# Fitting a minibinder to a mycobacterial nitroreductase

A tryptophan in a proline-rich loop near the N terminus was the landmark of the site on this target, a deazaflavin-dependent nitroreductase family protein from Mycobacteriaceae. The starting design, a helical minibinder of 81 residues, lay against it. All structures and binding effects described here came from calculation rather than experiment.

Target sequence: MPDESPSAEYRWAPPDLDELKKSAVGDAPSSTAINDDTIQQFRANNGAIVQGLFAGMRGLLLHTVGAKSGAPRVTPLYRFDFEERWHVVGADGGSPKAPAWVHNLRAVTQACVEVGSNTGTGTTIHEVRVRELSEPERRRVWNALRQEIPHVDRFQANTKRVIPIFELSRA

Starting binder: SDDEEQELQDRNVLEGMHIRPPNAAAFEASLSAQAAKMKSEADKKKLLLTFLGGLKVMIRLGVDDKIIQEMLNGVKNVAKQ

Structure prediction before any mutation:
Amino acid sequence: MPDESPSAEYRWAPPDLDELKKSAVGDAPSSTAINDDTIQQFRANNGAIVQGLFAGMRGLLLHTVGAKSGAPRVTPLYRFDFEERWHVVGADGGSPKAPAWVHNLRAVTQACVEVGSNTGTGTTIHEVRVRELSEPERRRVWNALRQEIPHVDRFQANTKRVIPIFELSRA
Amino acid sequence: SDDEEQELQDRNVLEGMHIRPPNAAAFEASLSAQAAKMKSEADKKKLLLTFLGGLKVMIRLGVDDKIIQEMLNGVKNVAKQ
């Protein structure tokens, strides 16, 4: 251990790779700063994420409100386009707990999503109907999803919960 | 648990992600620019922990260790600034 950290004047140091890998097992790390950066890029680049951890990912911004608080929330999510419908996957990297937005979507039949604009500038908000897929439907869409993102099977293997898929239908 | 309590949890921003390895230099530059806006070392540490959380997601996605190490080196470089 090259560094020992007393509390005074001492700078915190990031973990080494082995430590980081150990902490990644079973965790559901997330961050408002990563979300804010992703949202800013998405809006500035016509729905594209162009740098950072998630560069090149096809996504949408999910708009929800807290069931009790009424506070607005914007969550950037991977968007799987299948049979002319948008889908979102509640994997959170295989976290043992479902992400909060899954609970919010289960409480509604409609939501707003923000996607890249057809004109090539900015983003557009669409009202969509929300439908959680039944197990046979989820399995069918999952089979297609794994062809695009083979890692999704690893996400499912990392958790005991059945990772849900929601279909989002444009009005 | 209550929807609002779960909404206060940190969440992985990108679910089931189709990850393209980022350019390590662009990653470090973006992180450095954000760190420069922080008012205190405590705020800077929170920012760095946030980006480490993203690296944990990439690890779970099976991103190559060499790429993770390059990005982690970027986090370490910004931590020293």
């Amino acid at each position: 251990m090259p560094d020992e950290s007393p509390s005074a004047e001492y700078r915190w140091a990031p973990p080494d790779l082995d430590e980081l890998k150990k902490s990644a097992v079973g965790d559901a790390p997330s961050s408002t700063a990563i979300n804010d950066d992703t949202i800013q890029q998405f809006r500035a680049n016509n729905g594209a994420i162009v740098q950072g951890l998630f560069a090149g990912m096809r996504g949408l911004l999910l708009h929800t409100v807290g069931a009790k608080s009424g506070a607005p929330r914007v969550t950037p999510l991977y968007r799987f386009d299948f049979e002319e419908r948008w889908h979102v996957v509640g994997a959170d990297g295989g976290s043992p707990k479902a992400p909060a937005w899954v609970h919010n979507l289960r409480a509604v039949t409609q939501a707003c999503v923000e996607v890249g604009s057809n004109t090539g500038t900015g983003t557009t908000i669409h009202e969509v109907r929300v439908r959680e897929l039944s197990e046979p439907e989820r399995r069918r869409v999952w089979n297609a999803l794994r062809q695009e993102i083979p890692h999704v099977d690893r996400f499912q293997a990392n958790t005991k919960r059945v990772i849900p898929i929601f279909e989002l239908s444009r009005a | 648990s209550d929807d609002e309590e779960q909404e206060l949890q940190d969440r992985n921003v990108l679910e089931g992600m189709h990850i393209r390895p980022p350019n390590a230099a662009a990653f470090e530059a973006s992180l450095s620019a954000q760190a420069a806006k922080m008012k205190s070392e405590a705020d800077k540490k929170k920012l760095l922990l946030t980006f480490l959380g993203g690296l944990k997601v990439m690890i779970r996605l099976g991103v190559d260790d060499k790429i993770i190490q390059e990005m982690l080196n970027g986090v370490k470089n910004v931590a020293k600034q």

Binder helices 3 and 4 covered the target's W12, P14, P15, L17 and L20, while helix 1 reached its F54 and M57. Each variant was compared with the parent sequence, meaning the best design up to that point. All mutations were in the binder.

## 1. Positions 16 and 18

The first variant changed G to M at position 16 and H to Q at position 18, both in helix 1. The glycine had grazed the target's Y78, I149 and F155, and the histidine its M57.

Predicted affinity rose, and this variant became the parent sequence. The binder shifted, leaving M16 in light contact with the target's M57 and Y78, and Q18 without a steady partner. Methionine favors a helix more than glycine does and offers nonpolar surface, which may have helped, but these sparse contacts did not explain the gain.

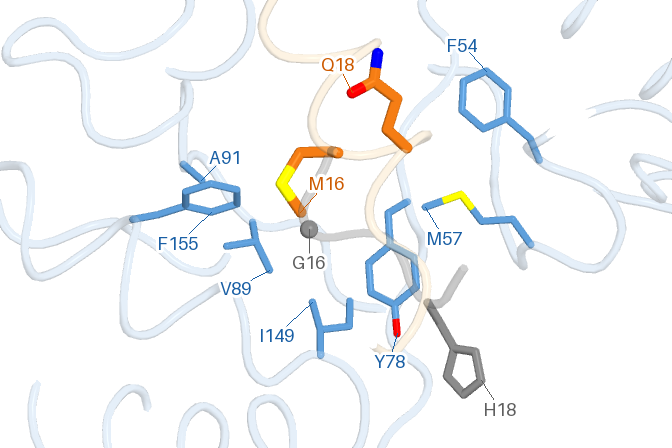
G to M at position 16 and H to Q at position 18 near target F54, M57, Y78 and F155, with old side chains gray, new ones orange and target residues blue. The close-ups each come from a single predicted structure, whose polar contacts are dashed; the text goes by what most predictions agree on, which may be fewer bonds.

## 2. Positions 51 and 56

In helix 3, F became G at position 51 and K became R at position 56. The phenylalanine had rested on the target's G52 and L53. The lysine had lain along its L20, S23, A24 and A28, forming a salt bridge with D27.

The modelled interaction got weaker, so the parent sequence stayed. G51 made no lasting contact, and R56 hydrogen-bonded to target S23 but lacked the salt bridge. Lost aromatic packing, a more flexible helix or the missing charge pair could each have contributed.

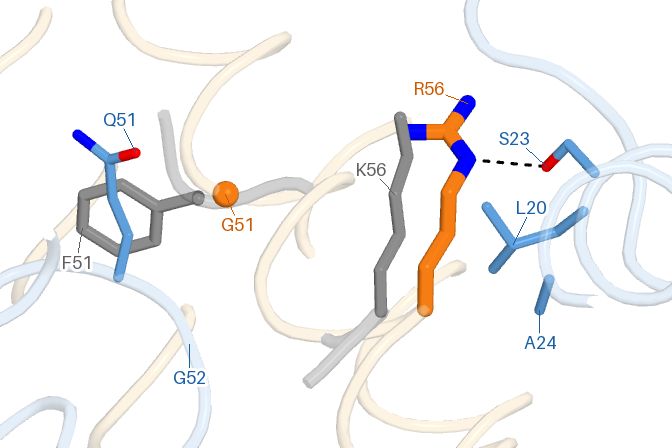
F to G at position 51 and K to R at position 56 near target L20, S23, A24 and G52, with the old binder superposed on the new pose.

## 3. Positions 20 and 21

At the end of helix 1, R became M at position 20, and in the adjoining loop P became F at position 21. The arginine had hydrogen-bonded to the backbone of target A55; the proline had no regular partner.

This variant was predicted to bind far better and became the parent sequence. M20 settled against the target's F54 and M57, and F21 against its L53. The pose shifted, and binder N12 and E15 gained hydrogen bonds to target N35 and W101, respectively. Covering the hydrophobic loop probably helped, although the two mutations were not separated here.

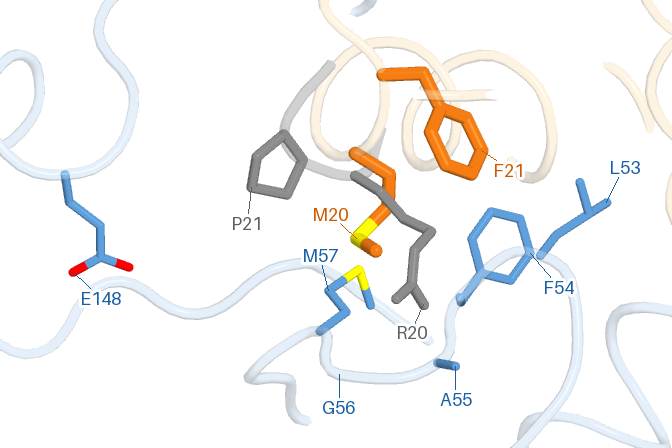
R to M at position 20 and P to F at position 21 beside target L53, F54, A55 and M57.

## 4. Positions 5 and 17

Helix 1 received E to S at position 5 and M to L at position 17. The glutamate had formed a salt bridge with target R73, and the methionine had touched L53 and F54.

Predicted affinity held level, and neither mutation was kept. S5 lost the bridge, while L17 met the same target residues as methionine. The charge pair appeared dispensable, and leucine seemed an adequate hydrophobic substitute.

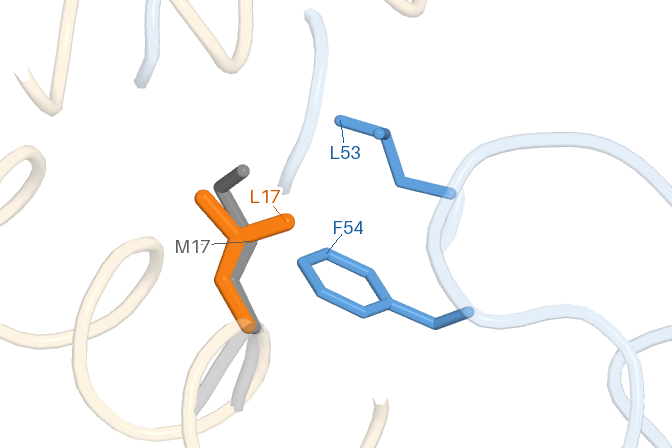
M to L at position 17 against target L53 and F54.

## 5. Positions 19 and 59

This variant combined I to N at position 19 with I to W at position 59. The first isoleucine had contacted target Y78 and hydrogen-bonded through its backbone to H151. The second, in helix 3, had leaned on the target's L20 and K21.

The modelled interaction was about as strong as before, and the parent sequence remained. N19 lost Y78 but kept the backbone bond, which needs no particular side chain. W59 retained only target K21, so its extra bulk apparently bought nothing.

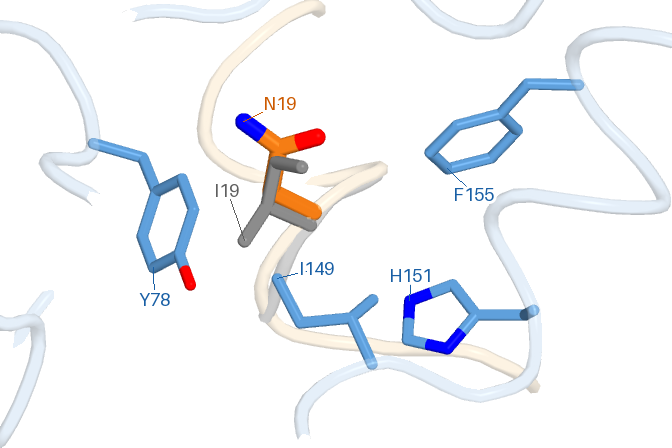
I to N at position 19 near target Y78, H151 and F155.

## 6. Positions 19 and 20

Here I became L at position 19, and M reverted to R at position 20. The isoleucine had met the target's Y78 and H151, and the methionine its F54 and M57.

The variant was predicted to bind about equally well and was not adopted. L19 preserved its predecessor's contacts and added target F155. R20 regained the bond to the A55 backbone and lay against M57. This tolerance of arginine hinted that F21 mattered more in variant 3, though L19 might have masked a loss.

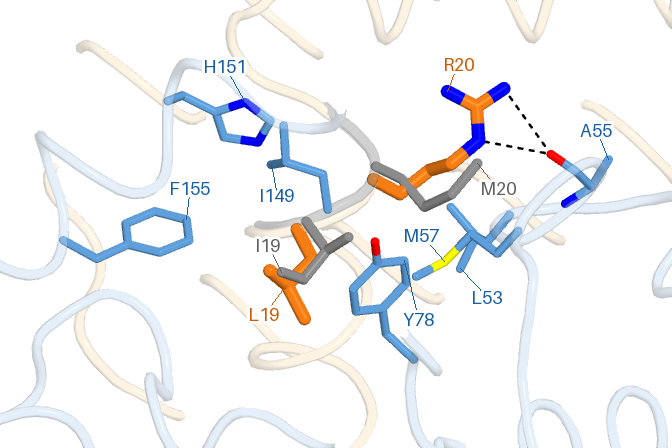
I to L at position 19 and M to R at position 20 among target A55, M57, Y78, H151 and F155.

## 7. Positions 17 and 56

The mutations were M to D at position 17 and K to R at position 56. The methionine had covered target L53 and F54. In this parent sequence, the lysine touched target L20 and hydrogen-bonded to the backbone of L20 and K22.

Predicted affinity fell sharply, and the variant was discarded. D17 had no steady contact, while R56 lay along the target's L20, S23 and A24. The binder moved, and its E5 and Q9 lost contacts with target R73, S31 and N35. A carboxylate is costly to strip of water beside nonpolar groups, making aspartate a plausible cause. However, R56 had also appeared in the weaker variant 2 and could not be cleared.

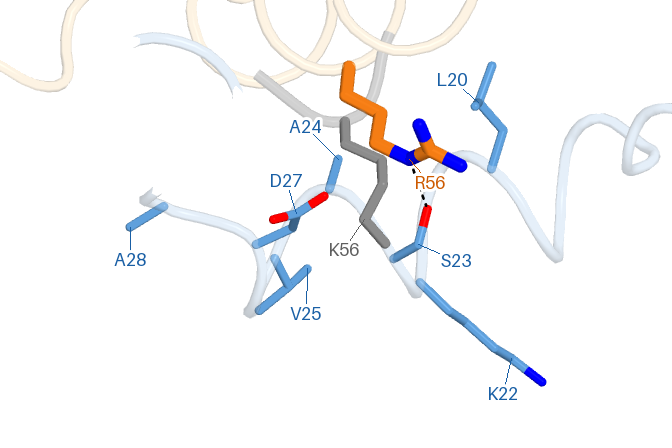
K to R at position 56 beside target L20, K22, S23 and A24.

## 8. Positions 41 and 57

In helix 3, E became D at position 41 and V became A at position 57. The glutamate had no stable partner, and the valine only brushed target S31.

Predicted affinity was essentially unchanged, leaving the parent sequence in place. D41 remained free and A57 still brushed S31, as might be expected of conservative changes at the margin of an interface.

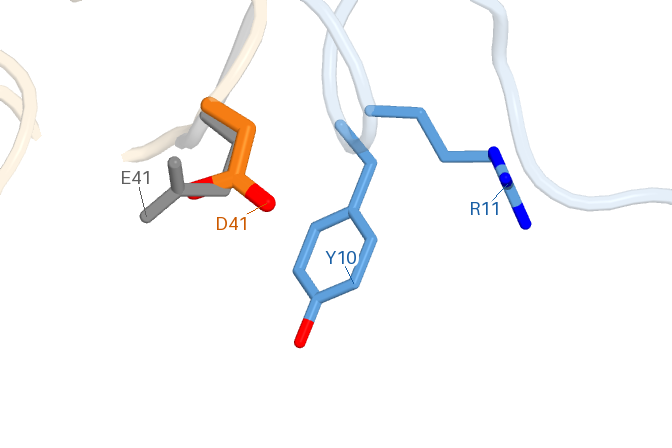
E to D at position 41, with target Y10 and R11.

## 9. Positions 12 and 55

Next came N to Q at position 12 and L to N at position 55. The asparagine, in helix 1, had hydrogen-bonded to target N35 and the P76 backbone. The leucine, in helix 3, had pressed on target L20.

The modelled interaction scarcely changed, and the variant was set aside. Q12 traded its hydrogen bonds for contact with target T75, and N55 only skimmed L20. New contacts elsewhere, including binder L8 against target R73, may have offset the losses.

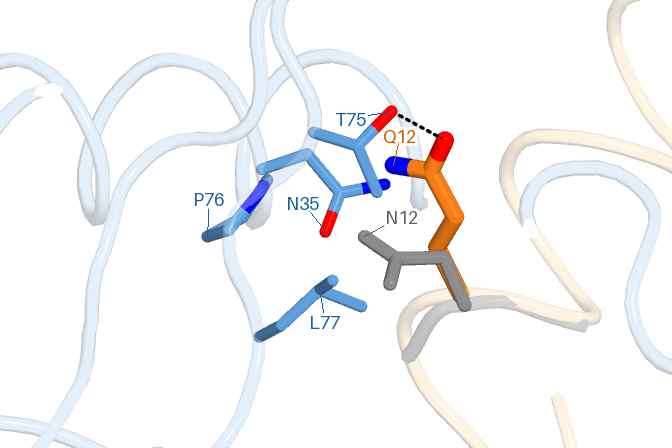
N to Q at position 12 near target N35, T75 and P76.

## 10. Positions 20 and 45

This variant carried M to F at position 20 and K to I at position 45. The methionine had sat on target F54 and M57, and the lysine, in helix 3, on W12.

It was predicted to bind much like the parent sequence, which was retained. F20 spread across target residues F54 to M57, and I45 still met W12. Isoleucine probably supplied the same kind of nonpolar contact as the lysine's carbon chain.

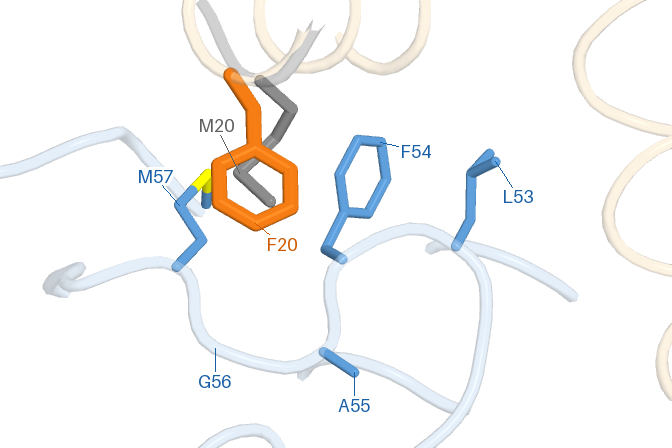
M to F at position 20 over target F54, A55, G56 and M57.

## 11. Positions 19 and 22

I became T at position 19, and P became R at position 22, in the loop after helix 1. The isoleucine had engaged target Y78 and H151. The proline had touched H151 and made a backbone hydrogen bond to R154.

Predicted affinity neither increased nor decreased appreciably, and neither mutation was carried forward. All these contacts survived, suggesting that backbone placement mattered more here than side-chain identity.

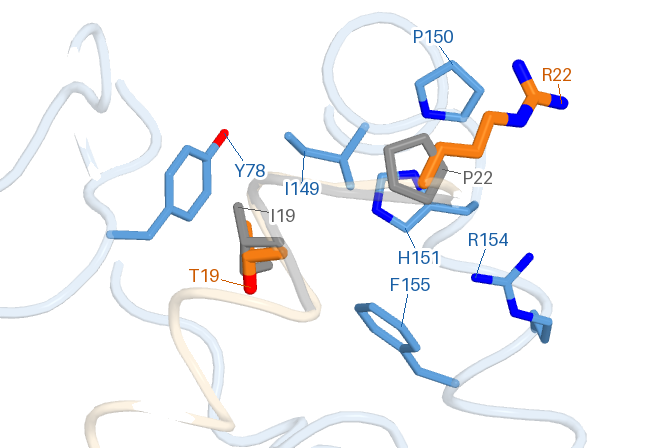
I to T at position 19 and P to R at position 22 near target Y78, H151 and R154.

## 12. Positions 11 and 47

The changes were R to K at position 11, in helix 1, and L to N at position 47, in helix 3. The arginine had formed a salt bridge with target D92, while the leucine grazed Q51 and G52.

The modelled interaction stayed comparable, so the parent sequence stood. K11 made only slight contact with D92, and N47 hydrogen-bonded to the G52 backbone. Either the loss and gain balanced, or both were small.

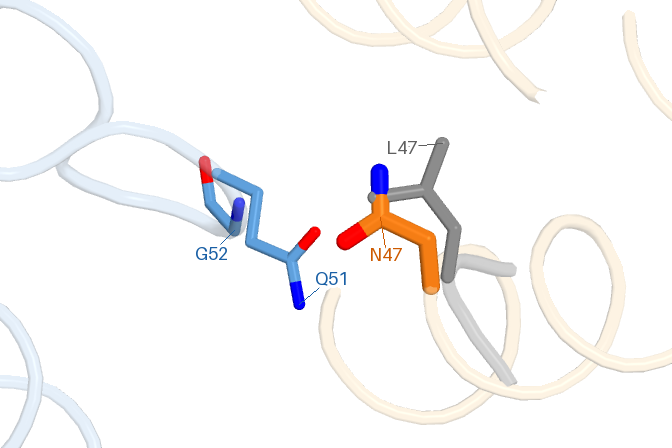
L to N at position 47 beside target Q51 and G52.

## 13. Positions 20 and 52

M became W at position 20, and L became V at position 52. The methionine had contacted target F54 and M57; the leucine, in helix 3, had nestled among W12, P15 and L20.

Predicted affinity remained about the same, and the variant was not kept. W20 held both contacts, added target G56 and bonded to the A55 backbone. The shorter V52 touched target V25 instead of the leucine's partners. A gain at one position could have hidden a loss at the other.

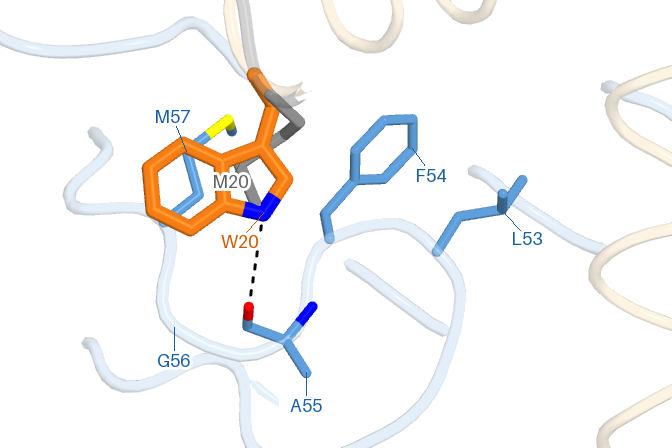
M to W at position 20 against target F54, A55, G56 and M57.

## 14. Positions 4 and 60

This variant paired E to F at position 4, early in helix 1, with R to Q at position 60, in helix 3. The glutamate had brushed target K68, and the arginine S31.

No real change in affinity was predicted, and the parent sequence continued. F4 merely skimmed target R73, and Q60 had no steady partner. Both probably lay too far out to matter.

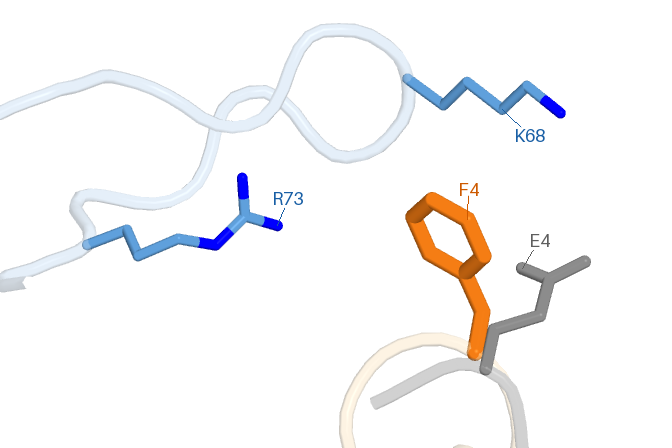
E to F at position 4 near target K68 and R73.

## 15. Positions 18 and 68

Q became G at position 18, and I became V at position 68, in helix 4. In this parent sequence, the glutamine touched target G93 and F155, hydrogen-bonded to the G93 backbone, and bonded through its own backbone to H151. The isoleucine grazed target L17.

The modelled interaction was of similar strength, and the mutations were dropped. G18 kept only the bond to H151, while V68 rested on target L17. The glutamine side chain therefore seemed inessential, unless valine compensated.

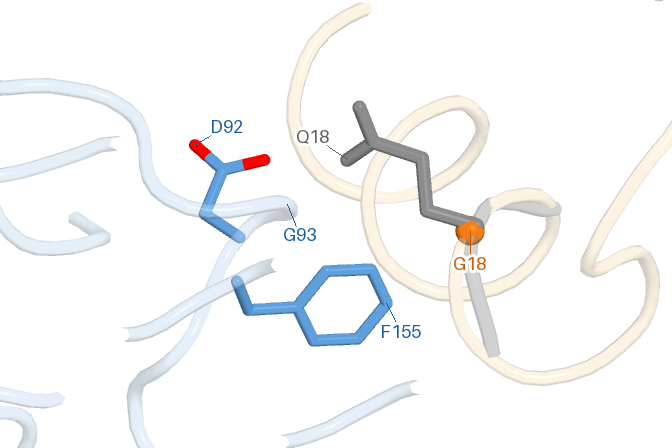
Q to G at position 18 near target D92, G93 and F155.

## The resulting binder

Variant 3 was the best design overall, combining M16, Q18, M20 and F21. It was predicted to bind far better than the starting design, with a confidently modelled interface.

Final binder: SDDEEQELQDRNVLEMMQIMFPNAAAFEASLSAQAAKMKSEADKKKLLLTFLGGLKVMIRLGVDDKIIQEMLNGVKNVAKQ

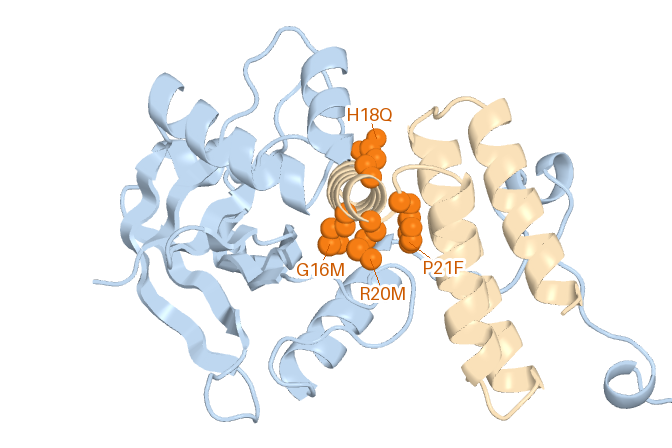
The final complex, with the target pale blue, the binder pale orange and side chains that differ from the start as orange spheres.

## What the predictions favored

The predictions favored hydrophobic cover for the target's L53, F54 and M57, supplied by binder M16, M17, M20, F21 and F51. Position 17 accepted leucine, and position 20 accepted long or aromatic side chains, including arginine. At binder positions 18, 19 and 22, backbone hydrogen bonds to target H151 and R154 persisted through varied substitutions.

A second patch, the target's W12, P14, P15, L17 and L20, was covered largely by aliphatic groups from binder positions 45, 48, 49, 52, 55, 59, 72, 75 and 79. Several tolerated replacement, and others were never varied. The salt bridges from binder E5 and R11 appeared optional, and larger side chains at positions 4, 20 and 59 brought no predicted advantage.

The predictions argued against aspartate at position 17 and glycine at position 51, both of which uncovered part of the hydrophobic loop. Each was tried only alongside arginine at position 56, so the cautious choice was to keep a hydrophobic residue at 17, phenylalanine at 51 and lysine at 56.